User: The target is a Roadblock/LC7 domain-containing protein from Comamonadaceae.

Target sequence: MTTVEAFIYQLAAFPGVEGCALVDADTGMAWHHAGSMPDMEQIGEASIEFWRVHKRLSSHFRDFGNFNSSAHSFANRVIALFPCSREPALVLVCVATKGNIDWVRWGEKLAGLKHALALPRDQHLAGG

Starting nanobody, numbered sequentially along the chain: QVQLVESGGGLVQAGDSLTLSCAASGRTSDTIGLGWFRQHPGKEREFVASIKVSNGRPYYADSVKGRFTISRDDVKNMVYLQMNSLKPEDTAVYYCAAPVWYDSSGEYIAEYYWGQGTQVTVSS

Structure prediction before any mutation:
């Protein structure tokens, strides 16, 4: 089990979280997914369109600072999107119930995932 | 590692159709899918279309939806891009790409492997 896979499993295992998918925002393909949601891969891949709309419109919001996240509320669930890396453009999609979720601890784990995704590429970013 | 070779580019008239092919060889089991990107003169590469290996699900950039179709031949490890109703703004070098990643204990590498590119020129 890779370090990135381990983080995605842990993020998806939080009480109230039903699934997570790490999705390539350019190709639209989920690289990893985890959780109890049976269609998490397809839900993650469909959800990347929310991110693509934000990215296409981002020049209108450049004075707002960096984009942190978006949340899309349904009757029973929330789909939340969190940019994790820029090259490749990976986005974490989280499907969760509308209950008491420890978002503080979840966010700390997400920061760990972002750090893990950055490690080898930060050393040689320009060399690609 | 994966090797990708594009073919099928050329000069066509606006409104024509063209099919690009991408032959994948080597360690293709490490890829989750194959995709097409294109690069207009003086611009960064932009996404065109992709197809996932596990389920054949395609994904398209908005600018090509309804005109381009991606497909895959699993036996031959070939991916095709059928380009219909071509416009001068489709003129670009088209690249086949494969997202590949791996991790060893505590290390993660995510990269695209790229083909050499094939030129498509659409005259008005």
């Amino acid at each position: 089990m890779t370090t990135v896979e381990a983080f995605i499993y842990q993020l998806a295992a939080f009480p109230g979280v039903e699934g997570c998918a790490l999705v390539d925002a350019d190709t639209g393909m989920a690289w990893h997914h985890a959780g109890s949601m049976p269609d998490m891969e397809q839900i993650g891949e469909a959800s990347i369109e929310f991110w693509r709309v934000h990215k296409r419109l981002s020049s209108h919001f450049r004075d707002f600072g960096n984009f942190n996240s978006s949340a899309h509320s349904f009757a029973n669930r929330v789909i939340a999107l969190f940019p994790c890396s820029r090259e490749p453009a990976l986005v974490l999609v989280c499907v969760a119930t509308k209950g008491n979720i420890d978002w503080v601890r979840w966010g700390e784990k997400l920061a760990g995932l972002k750090h893990a995704l950055a490690l080898p590429r930060d050393q040689h970013l320009a060399g690609g | 590692q994966v090797q990708l070779v594009e073919s099928g580019g050329g000069l066509v008239q606006a409104g024509d159709s063209l099919t690009l092919s991408c032959a994948a060889s080597g360690r293709t089991s490490d890829t989750i899918g194959l995709g097409w990107f294109r690069q207009h003169p003086g611009k960064e590469r932009e996404f065109v279309a992709s197809i996932k290996v596990s389920n054949g699900r395609p994904y398209y950039a908005d600018s090509v939806k309804g005109r381009f179709t991606i497909s895959r031949d699993d036996v031959k490890n070939m991916v095709y891009l059928q380009m219909n109703s071509l416009k001068p703004e489709d003129t670009a070098v088209y690249y086949c790409a494969a997202p590949v990643w791996y991790d060893s204990s505590g290390e993660y590498i995510a990269e695209y492997y790229w083909g050499q590119g094939t030129q498509v020129t659409v005259s008005s």

Expert: All structures and binding effects here are computed estimates, which only experiments could confirm.

User: What does Tyr59Phe do in the binder's CDR2?

Expert: The modelled interface improves, and this variant becomes the best design so far. Tyr59 lies against the target's Gly28 and hydrogen-bonds to its Glu49. Phenylalanine gives up that bond, but the binder shifts and the ring packs against target residues Thr27, Gly28, Met29 and Glu45. The broader packing probably outweighs the lost hydroxyl.

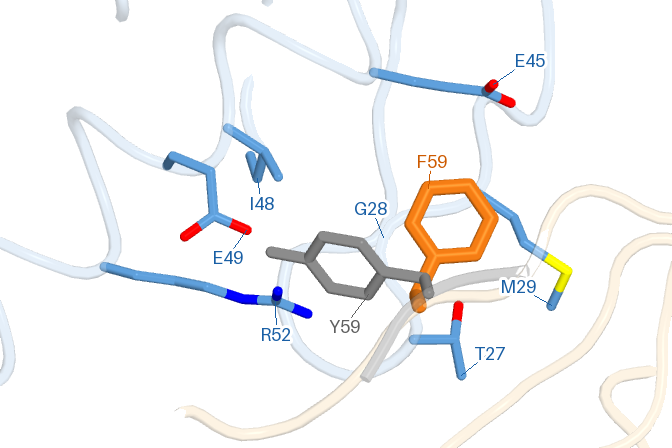
Tyr59Phe near target Thr27, Gly28, Met29, Glu45 and Glu49, with the old side chain gray, the new one orange and target residues blue. The close-ups each come from a single predicted structure, whose polar contacts are dashed; the text follows the consensus of the predictions, so the two can differ.

User: With Phe59 in place, what about Lys52Arg, also in CDR2?

Expert: This variant is predicted to bind worse, so lysine stays. Lys52 packs against the target's Met29, hydrogen-bonds to its Ala30 backbone and forms salt bridges with its Glu41 and Glu45. Arginine keeps the charge, yet yields no reliable binding arrangement. Its wider tip may not fit where lysine's compact amino group does.

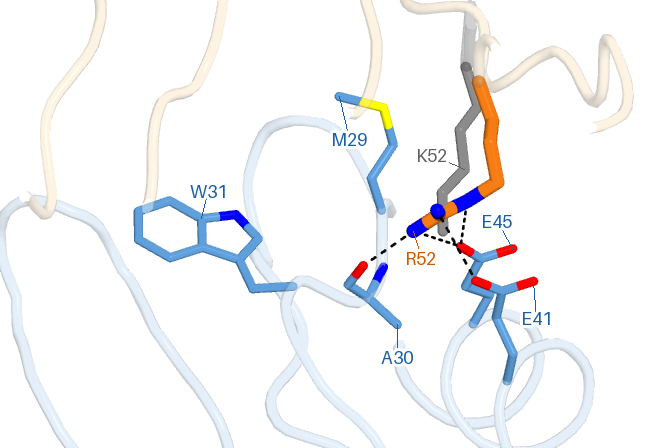
Lys52Arg with target Met29, Ala30, Trp31, Glu41 and Glu45.

User: How does Ala110Met in CDR3 fare?

Expert: The modelled interface is essentially unchanged, and alanine is retained. Methionine keeps alanine's contact with the target's Trp31 and also reaches its Leu90, while the binder's Phe59 trades target Met29 for Ile48. There seems to be room for a longer side chain, but little reward.

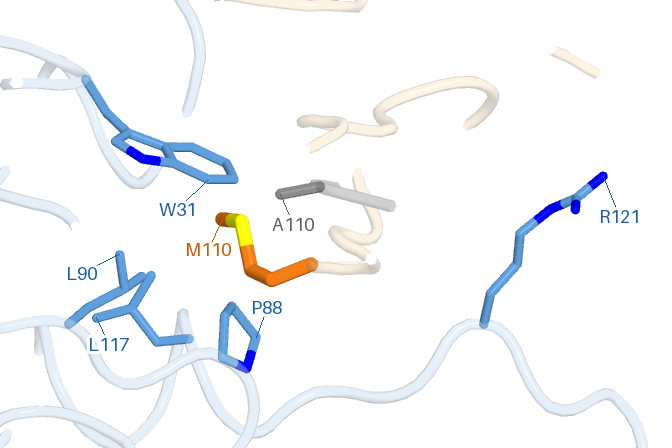
Ala110Met with target Trp31, Pro88 and Leu90.

User: What happens with Lys52Gly in CDR2?

Expert: A much weaker binder is expected, and the substitution is dropped. Glycine has no side chain to pack on the target's Met29 or reach its Ala30 backbone and two glutamates, and the complex cannot be modelled with confidence. This suggests that lysine anchors the loop.

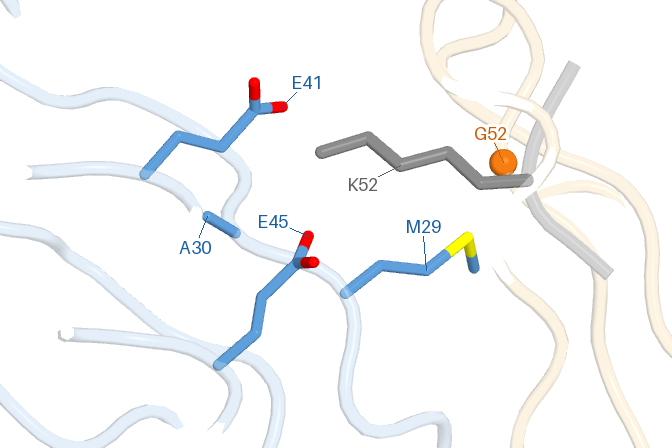
Lys52Gly with target Met29, Ala30, Glu41 and Glu45.

User: And Lys52Gln at the same position?

Expert: It is predicted to bind worse than the lysine version. Glutamine still packs against the target's Met29 and hydrogen-bonds to its Glu41, but the salt bridges and the bond to its Ala30 backbone disappear. The binder also shifts, and CDR3 loses contacts with target Thr2, Trp31 and Arg121. Taken together, the substitutions here suggest that both lysine's charge and its shape matter, and Lys52 remains.

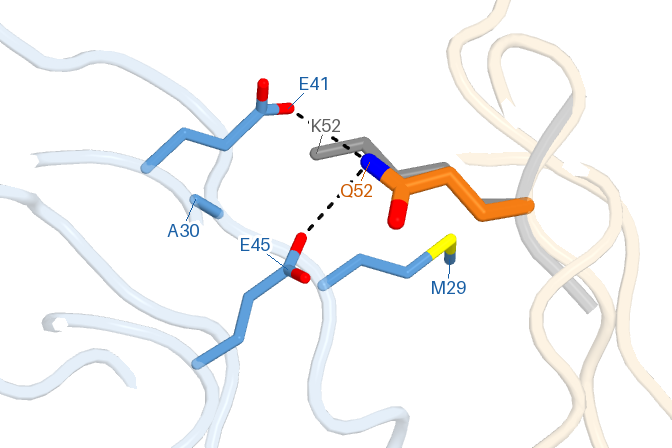
Lys52Gln with target Met29, Ala30, Glu41 and Glu45.

User: What is the effect of Gly106Asp in CDR3?

Expert: The modelled interface improves greatly, making this the best design so far. Gly106 forms a backbone-to-backbone hydrogen bond with the target's Thr3, whereas aspartate only grazes its His124 and Ala126, too little to explain the gain.

However, the binder settles differently. Its Trp101 gains contact with target Val4, and its Asp103 moves from target Thr2 to Thr3 and hydrogen-bonds to the Val4 backbone, although its Tyr108 leaves target Trp31. The benefit probably comes from reseating CDR3 against the start of the target chain.

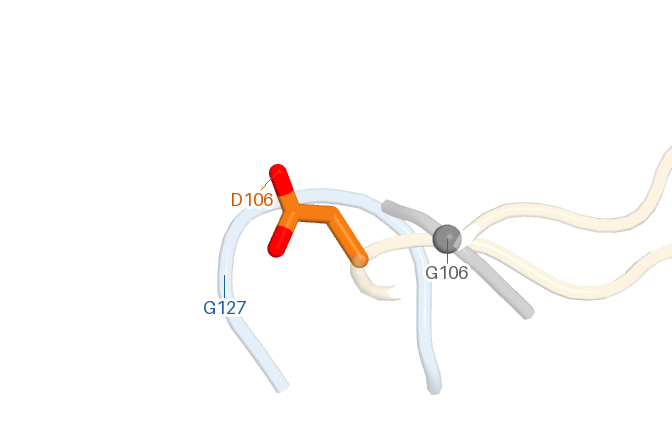
Gly106Asp with target Gly127.

User: Building on Phe59 and Asp106, what does Ser54Leu do in CDR2?

Expert: The modelled interface deteriorates, so serine is kept. Ser54 only brushes the target's Glu41, and leucine finds no consistent partner. The contacts explain little, though a hydrophobic side chain may be poorly suited to this acidic edge.

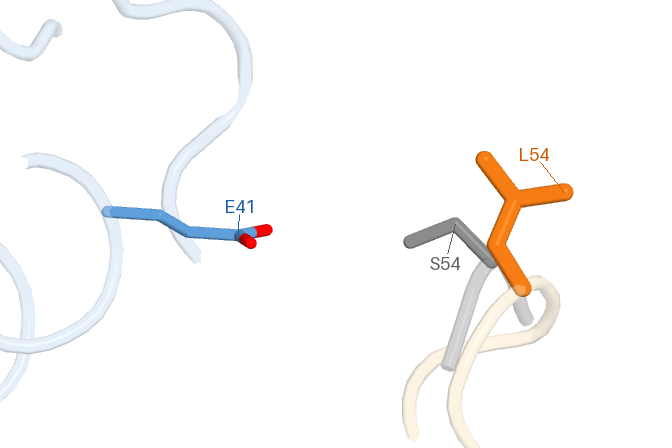
Ser54Leu with target Glu41.

User: How does Asp106Leu in CDR3 compare?

Expert: It is expected to be a weaker binder, and Asp106 stays. Aspartate's faint contacts with the target's His124 and Ala126 give way to no lasting contact at all. With so little direct interaction either way, aspartate may be favored for its effect on the loop's shape or its tolerance of water.

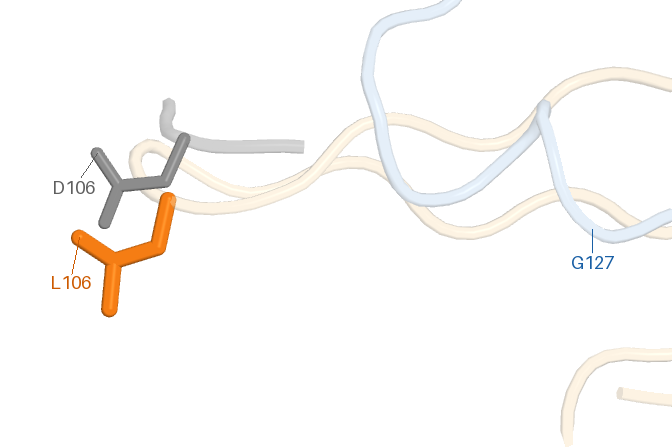
Asp106Leu with target Gly127.

User: What about Tyr112Thr, further along CDR3?

Expert: This variant is predicted to bind much worse and is not carried forward. Tyr112 hydrogen-bonds to the target's Asp24 and packs against its Thr27. Threonine does neither, making only a glancing contact with target Trp31. It also has a hydroxyl, but apparently lacks the reach and packing surface that the aromatic ring provides.

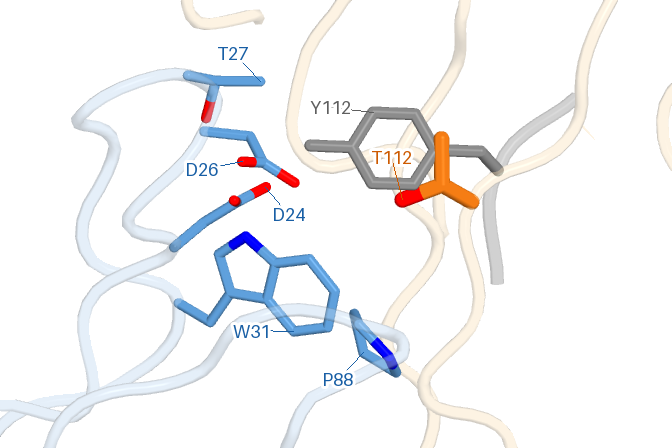
Tyr112Thr with target Asp24, Asp26, Thr27, Trp31 and Pro88.

User: What follows from Arg57Gly in CDR2?

Expert: The modelled interface deteriorates sharply, so arginine stays. Arg57 lies against the target's Gln42 and forms a salt bridge with its Glu45, while glycine holds no steady contact. The binder shifts: its Ser50 loses target Met29, and its Phe59 moves from target Met29 and Glu45 to Thr27, Ile48 and Glu49. Arginine probably both complements the acidic helix and keeps neighboring binder residues in position.

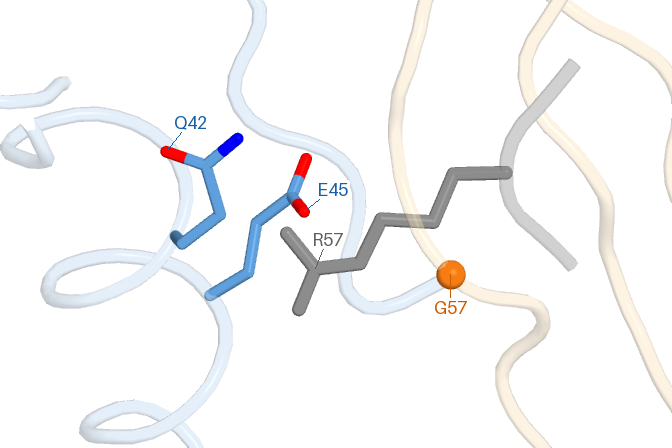
Arg57Gly with target Gln42 and Glu45.

User: What does Tyr108Phe do in CDR3?

Expert: A stronger binder is expected, and this becomes the best design so far. Both rings pack against the target's Val4 and Leu117, while the binder's Tyr112 exchanges target Thr27 for Trp31. The contacts alone do not settle the reason, but a ring without a polar hydroxyl plausibly suits these hydrophobic partners better.

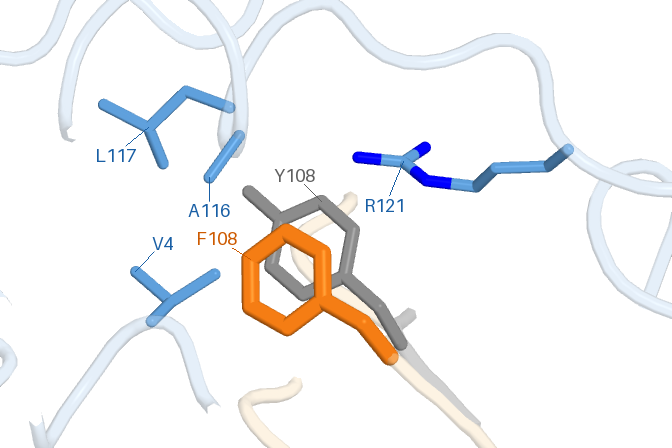
Tyr108Phe with target Val4, Ala116, Leu117 and Arg121.

User: With Phe108 now included, how does Ser105Thr in CDR3 fare?

Expert: Predicted binding is about the same, and serine is retained. Ser105 lightly touches the target's Met1 and Thr3, while threonine packs against Met1. A contact at the very tip of the target chain, which is likely mobile, may be worth little.

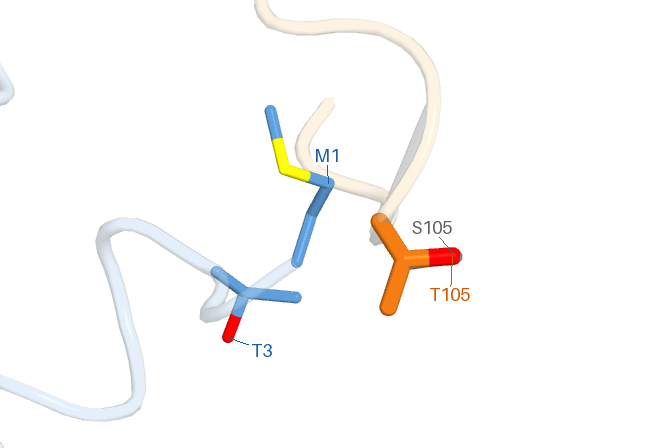
Ser105Thr with target Met1 and Thr3.

User: And Glu111Ile in the same loop?

Expert: The modelled interface holds level, so glutamate stays. Glu111 skims the target's Trp31 and Arg121, whereas isoleucine rests against His124 in the target's tail. Neither the charge nor the new packing appears decisive.

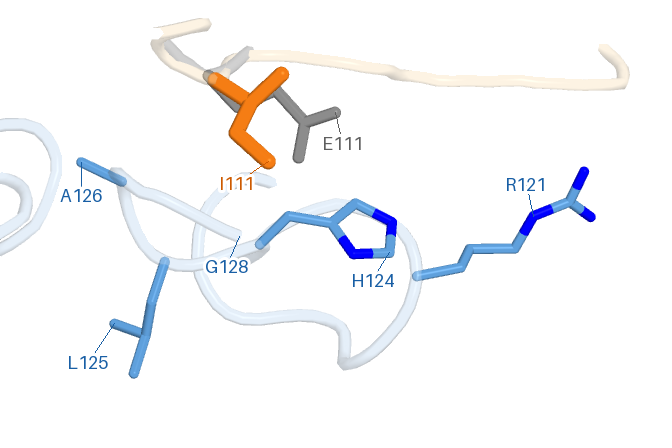
Glu111Ile with target Arg121, His124, Leu125 and Ala126.

User: What happens with Gly33Val in CDR1?

Expert: The variant is predicted to bind far worse, and glycine is kept. Gly33 makes only slight contact with the target's Met29, yet with valine no dependable binding arrangement emerges. A branched side chain may crowd that target loop or distort the binder's own backbone, so even a residue with little contact can be hard to replace.

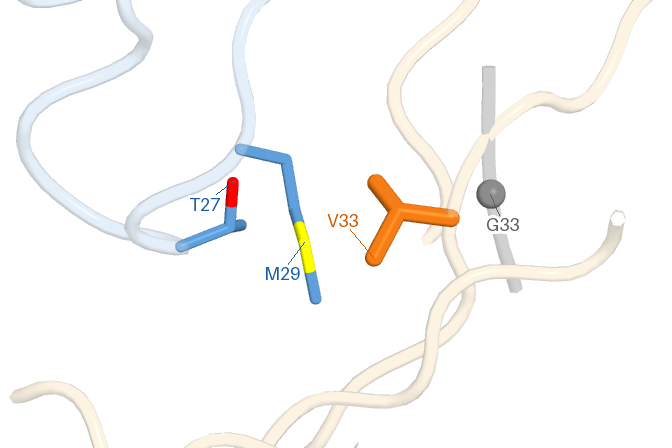
Gly33Val with target Thr27 and Met29.

User: What about Ser50Tyr in CDR2?

Expert: It is expected to be a weaker binder, so Ser50 remains. Serine packs against the target's Met29, and tyrosine adds its Thr27. The binder's Ile32 and Ala110 also gain contacts with target Met29 and Trp31, respectively. These additions do not explain the decline, though the large ring may fit with some strain.

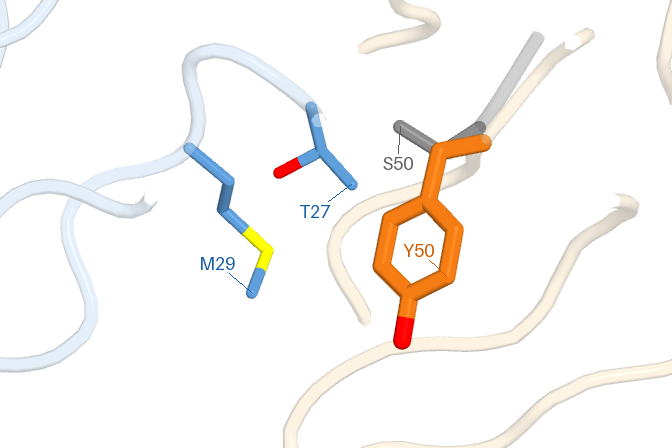
Ser50Tyr with target Thr27 and Met29.

User: Which design comes out best overall?

Expert: The one combining Tyr59Phe, Gly106Asp and Tyr108Phe. It is predicted to bind far better than the starting nanobody, and its interface is modelled with confidence.

Its sequence is: QVQLVESGGGLVQAGDSLTLSCAASGRTSDTIGLGWFRQHPGKEREFVASIKVSNGRPFYADSVKGRFTISRDDVKNMVYLQMNSLKPEDTAVYYCAAPVWYDSSDEFIAEYYWGQGTQVTVSS

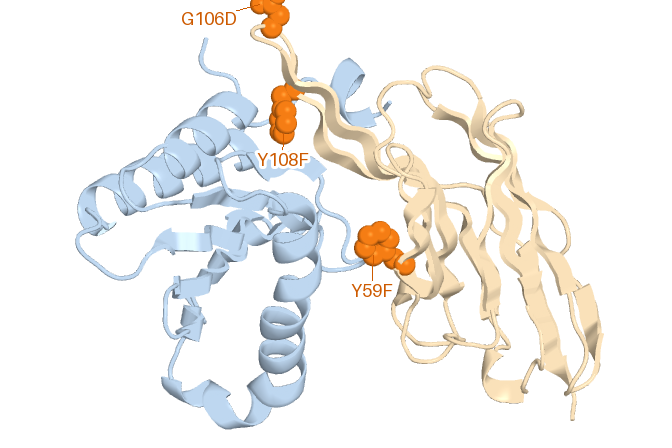
The whole final complex, with the target pale blue, the binder pale orange and side chains that differ from the start as orange spheres.

User: What does this target want from a binder?

Expert: The predictions favor positive charge facing the target's acidic helix. The binder's Lys52 pairs with target Glu41 and Glu45 while bonding to the Ala30 backbone, and even arginine is a poorer substitute. The binder's Arg57 adds another salt bridge to target Glu45.

They also favor aromatic packing, with hydroxyls chosen site by site. Phenylalanine suits binder position 59, against target Gly28, Met29 and Glu45, and position 108, against target Val4 and Leu117. Tyrosine suits position 112, where it bonds to target Asp24 and packs on Trp31 and Pro88. The binder's Trp101 covers target Val4, Glu5, Leu22, Trp31 and Leu117, and its framework Phe37 and Phe47 meet target Asp26 and Thr27, though no variant tests these three.

Aspartate is preferred at binder position 106, probably because it helps seat the binder's Asp103 against the backbone of target Val4 and Glu5. The predictions argue against stripping the side chains at binder positions 52, 57 and 112, adding bulk at 33 or 50 beside target Met29, and placing leucine at 54 or 106. Extra packing from binder positions 105, 110 and 111 brings no clear predicted gain.